Interviewer: The target is a lipoyl-binding domain-containing protein: MKKYRININGMAYEVEVEEMGEVQASSSNVQTNTANSSPAPKPSATSGSAEAISAPMPGTIVDIKVREGDAVKSGQVIMVLEAMKMENEIVAPKDGKIVAIKAAKGASVSSGEALLDIA

The starting antibody Fv is: VH: QVQLQQSGADLVRPGASVKLSCTASGFTYDDDYIHWVKQRPEQGLEWIGRINPKKGKTKYAPKFQDKATLTADTSSNTAYLQLSSLTSEDTAVYYCGRGAYIGSWGQGTTLTVSS VL: DIVMTQSQKLMSTSVGDRVSITCKASQIVGYNLAWYQQKPGQSPKPLIYLAIVRHTGVPDRFTGSGSGTDFTLTINNVQSDDLADYFCLQRTPSTSTFGAGTKLELK

Designer: Every structure and outcome here is a computed prediction, with nothing measured in a lab.

Interviewer: Numbering each chain sequentially, the first edit is VH Y33R in CDR-H1, where tyrosine grazes target V77 and E89. Does this candidate retain, exceed or fall short of the starting design's binding?

Designer: It is predicted to exceed it and becomes the running best. Arginine forms a salt bridge with target E89, so charge pairing probably explains the gain. VH Y29 also meets target Q76, while VH R98 loses its hydrogen bond to the target S74 backbone.

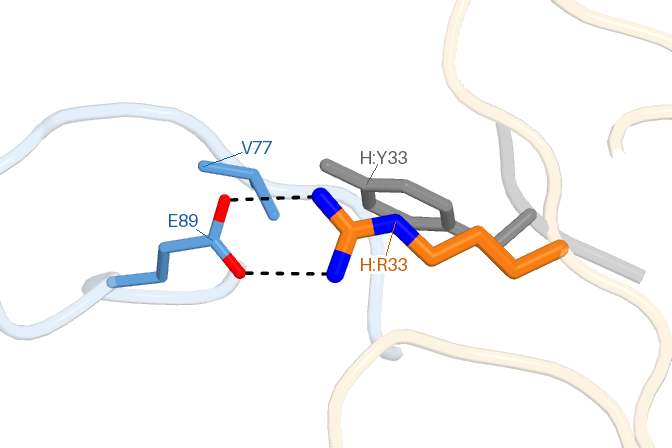
VH Y33R, with the old side chain gray, the new one orange, and target V77 and E89 blue. These views use one predicted model apiece and draw its polar contacts as dashes; the text follows the consensus of the predictions, so the two can differ.

Interviewer: In CDR-H3, VH Y101 rests against target V91; in CDR-L1, VL V29 brushes target M86 and N88. How does binding shift, if at all, with VH Y101L and VL V29A?

Designer: Predicted binding shifts downward. Leucine finds no stable contact, and alanine only brushes target M86. The binder moves, separating VL Y31 from target N88 and VL L50 from target I90. Either smaller side chain could be responsible.

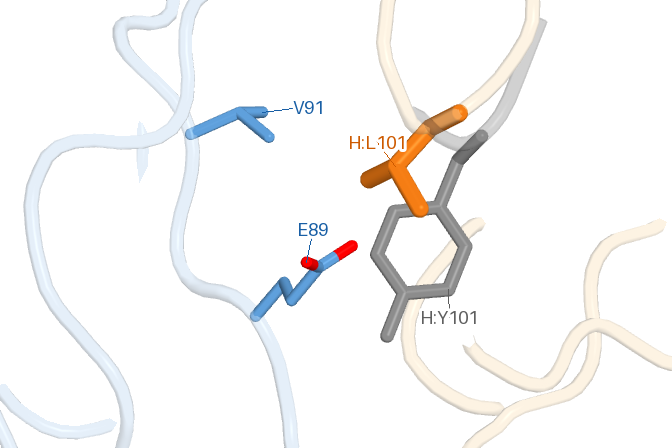
VH Y101L with target E89 and V91.

Interviewer: VL Y31 in CDR-L1 lies against target M57, A83, M84 and N88, its backbone hydrogen-bonding to N88. Would dropping VL Y31E mean missing a better binder?

Designer: No, predicted binding declines sharply. Glutamate keeps target M57 and the backbone bond, and adds a hydrogen bond to target N88, but leaves A83 and M84. That largely nonpolar patch seems to prefer a broad ring.

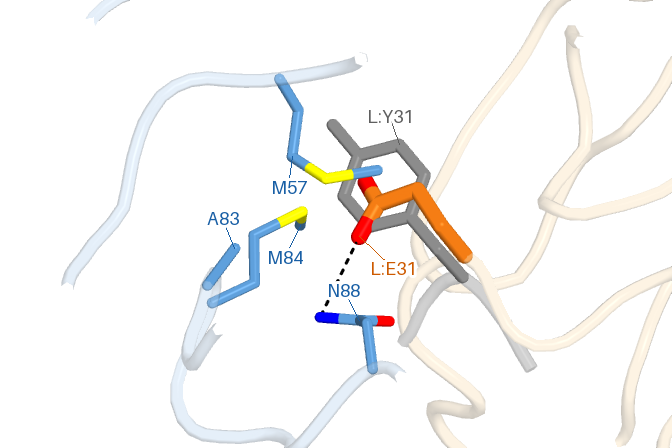
VL Y31E with target M57, A83, M84 and N88.

Interviewer: VH N52 in CDR-H2 has no consistent target contact, and VL I52 in CDR-L2 sits against target P56. Characterise the outcome of VH N52Q with VL I52L.

Designer: Modelled binding improves, and both edits carry forward. Glutamine has no consistent contact either, while leucine only skims target P56 and M57. The contacts don't explain the gain.

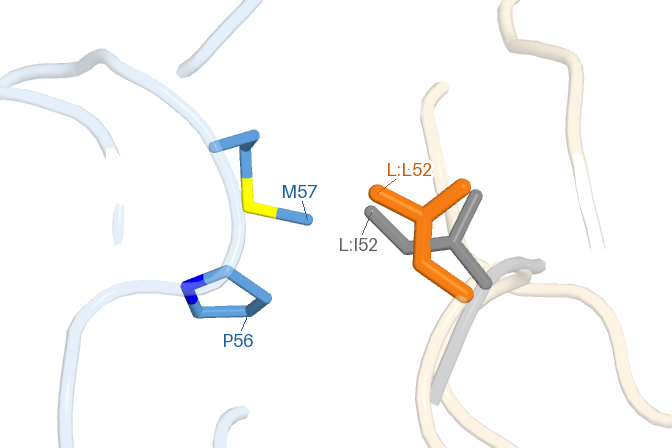
VL I52L with target P56 and M57.

Interviewer: VL G30 in CDR-L1 lightly touches target M86 and N88. Does VL G30E match, beat or trail the running best?

Designer: It trails far behind in predicted binding. Glutamate presses against target M84 and M86, but the pose changes and VL Y31 loses M84. Adding a side chain here may displace the loop.

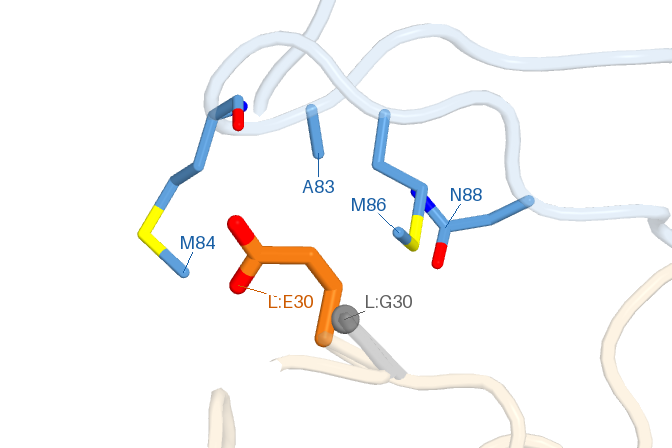
VL G30E with target A83, M84, M86 and N88, the old binder overlaid on the new pose.

Interviewer: VH Y29 in CDR-H1 leans on target K73 and Q76. Which way, if either, does VH Y29F move binding?

Designer: Downward, in the prediction. Phenylalanine holds no steady contact, although VH R98 regains its bond to target S74 and VH D31 no longer sits near the like-charged target E89. The tyrosine hydroxyl may help seat the ring against its polar partners.

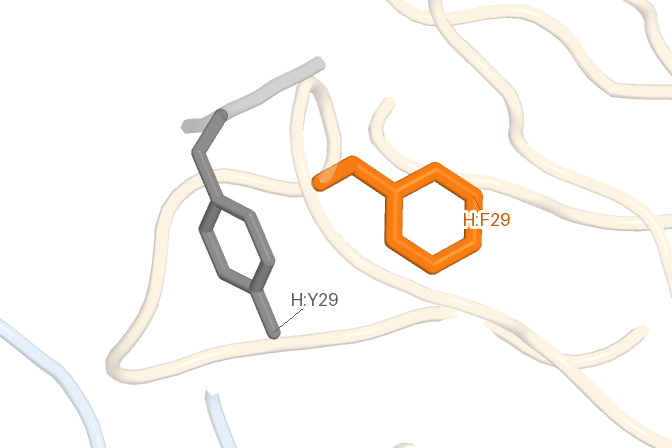
VH Y29F, the old binder overlaid on the new pose, with no target residue close enough to draw.

Interviewer: VH G99 in CDR-H3 grazes target G75, and VL L50 in CDR-L2 nestles against target P56, M57 and I90. If I skip VH G99T with VL L50F, do I miss a better binder?

Designer: No, expected binding falls steeply. The binder cannot be placed reliably, so its new contacts are unknown. Both edits add bulk, making crowding plausible, but neither can be singled out.

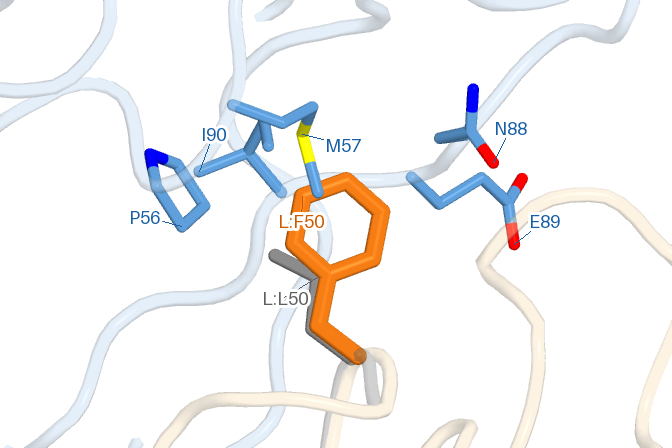
VL L50F overlaid on the earlier pose, with target P56, M57, N88, E89 and I90.

Interviewer: VL Y31 covers target M57, A83, M84 and N88, while framework residue VL Y49 meets target V91. How would you characterise VL Y31D with VL Y49E?

Designer: Predicted binding is severely impaired, with no trustworthy pose. Both edits replace rings with acids, which probably suit those nonpolar surfaces poorly, though their separate effects are unknown.

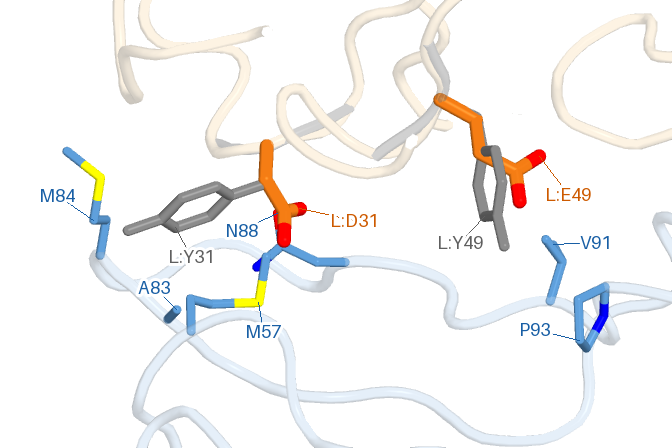
VL Y31D and Y49E overlaid on the earlier pose, with target M57, A83, M84, N88, V91 and P93.

Interviewer: VH Y101 contacts target V91, and VL I28 in CDR-L1 just reaches target M86. Does VH Y101K with VL I28Y retain, exceed or fall short of the running best's binding?

Designer: It is predicted to fall far short. Lysine still meets target V91, and the new tyrosine contacts target M84 and M86, hydrogen-bonding to the M84 backbone. But the binder shifts: VL L50 gains target N88, VL Y31 loses it, and VL N32 loses its bond to the target E87 backbone. Those losses may outweigh the additions.

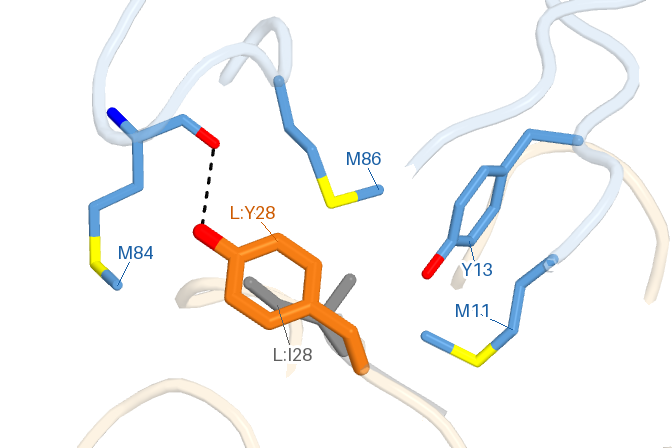
VL I28Y with target M11, Y13, M84 and M86, the old binder overlaid on the new pose.

Interviewer: VH G103 in CDR-H3 has no stable target contact, while VL L50 touches target P56, M57 and I90. How does binding shift, if at all, with VH G103F and VL L50N?

Designer: Computed binding shifts upward, and both edits join the running best. Phenylalanine settles against target G75 and V91. Asparagine keeps target P56 and M57, trading I90 for a hydrogen bond to the target E89 backbone. The added nonpolar contact, the new bond or both could explain it.

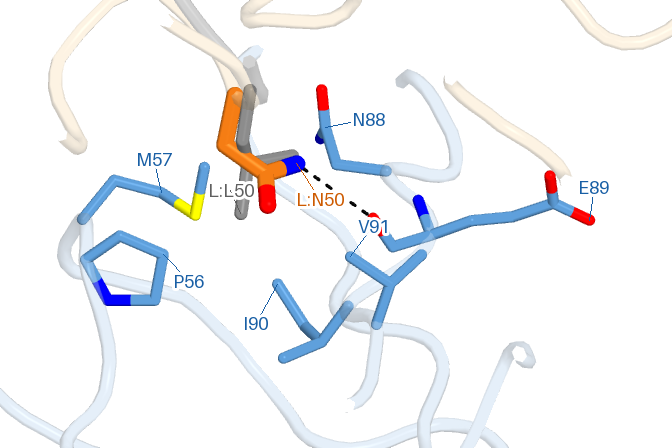
VL L50N with target P56, M57, N88, E89, I90 and V91.

Interviewer: VH Y101 still rests on target V91, and VL V29 skims target M86 and N88. Would leaving out VH Y101N with VL V29I cost me a better binder?

Designer: No, predicted binding is much weaker. Asparagine only grazes target G75 and V91, and isoleucine keeps valine's faint contacts. VL R91 gains a bond to the target E89 backbone, but VL N50 loses target P56 and M57. Losing the ring is a plausible cause, though it isn't isolated.

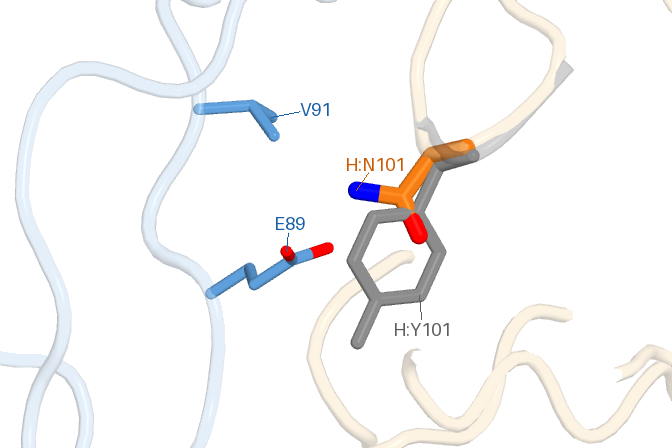
VH Y101N with target E89 and V91.

Interviewer: Characterise VL Y31N, which replaces the ring lying across target M57, A83, M84 and N88.

Designer: Modelled binding is greatly impaired. Asparagine keeps only target M57 and the backbone bond to N88. VL I28, N50 and V53 also lose their packing against target M86, M57 and P56, respectively. Since a neutral replacement suffers too, the missing ring probably matters more than charge.

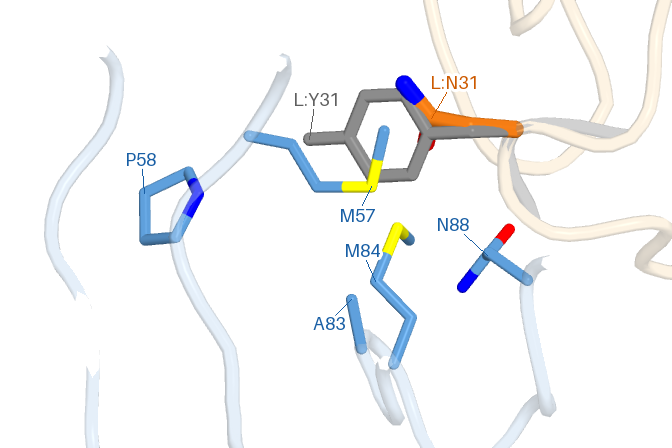
VL Y31N with target M57, P58, A83, M84 and N88.

Interviewer: VH D31 in CDR-H1 sits near target E89, another negative charge. Does VH D31N match, beat or trail the running best?

Designer: It roughly matches it in predicted binding and isn't carried forward. Asparagine brushes target K65, Q76 and V77, while VH T28 loses target K73. The repulsion may be minor, or that loss may offset its relief.

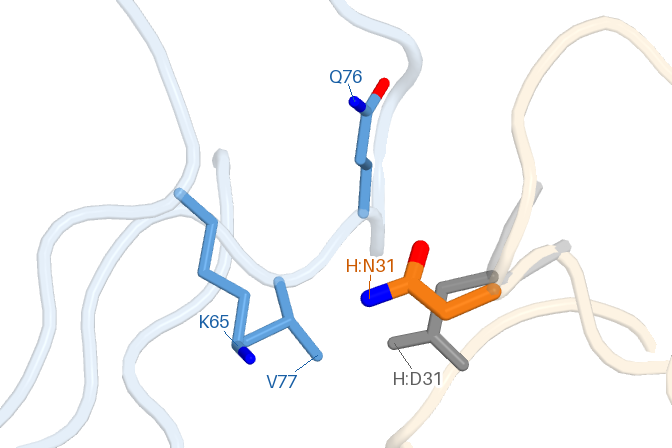
VH D31N with target K65, Q76 and V77, the old binder overlaid on the new pose.

Interviewer: VH G99 makes glancing contact with target G75. Does VH G99N shift binding?

Designer: Predicted binding hardly shifts, so the running best stays. Asparagine lies against target G75 and hydrogen-bonds to the target S74 backbone, but VH A100 loses its backbone bond with G75. It looks like an even trade.

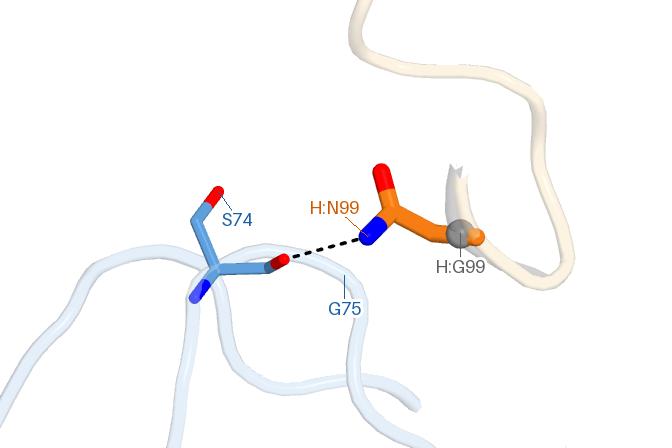
VH G99N with target S74 and G75.

Interviewer: Which design is best overall?

Designer: The one carrying VH Y33R, N52Q and G103F with VL L50N and I52L. It has a confidently modelled interface and far better predicted binding than the start: VH: QVQLQQSGADLVRPGASVKLSCTASGFTYDDDRIHWVKQRPEQGLEWIGRIQPKKGKTKYAPKFQDKATLTADTSSNTAYLQLSSLTSEDTAVYYCGRGAYIFSWGQGTTLTVSS VL: DIVMTQSQKLMSTSVGDRVSITCKASQIVGYNLAWYQQKPGQSPKPLIYNALVRHTGVPDRFTGSGSGTDFTLTINNVQSDDLADYFCLQRTPSTSTFGAGTKLELK

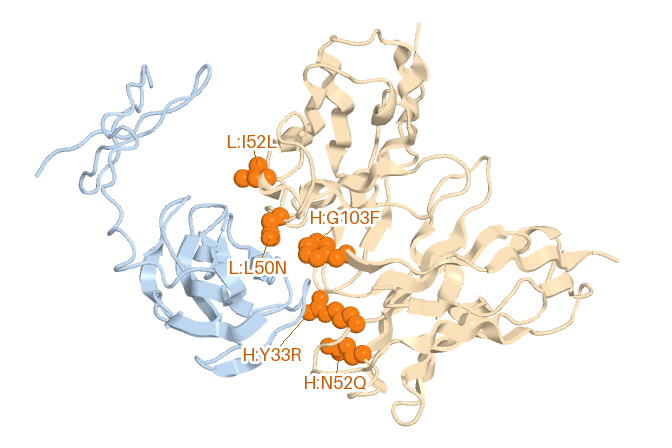
The final complex, with the target pale blue, the binder pale orange and side chains that differ from the start as orange spheres.

Interviewer: What does this target want from a binder?

Designer: The predictions favor positive charge around target E89, supplied by VH R33 and VL R91, with aromatic rings nearby. Single edits support tyrosine at VL 31, over target M57, A83 and M84, and at VH 29, against target K73 and Q76. VH Y101, VH F103 and VL Y49 gather around target V91, though their support comes only from paired edits, as does that for VL N50. Hydrogen bonds to the target backbone from VH A100 and VL N32, N50 and T56 round out the interface.

They disfavor acidic or small polar replacements for VL Y31, glutamate at VL 30, and removing the VH Y29 hydroxyl. Every candidate replacing VH Y101 also fares worse, and extra contacts appear not to pay when they pull CDR-L1 from its existing partners.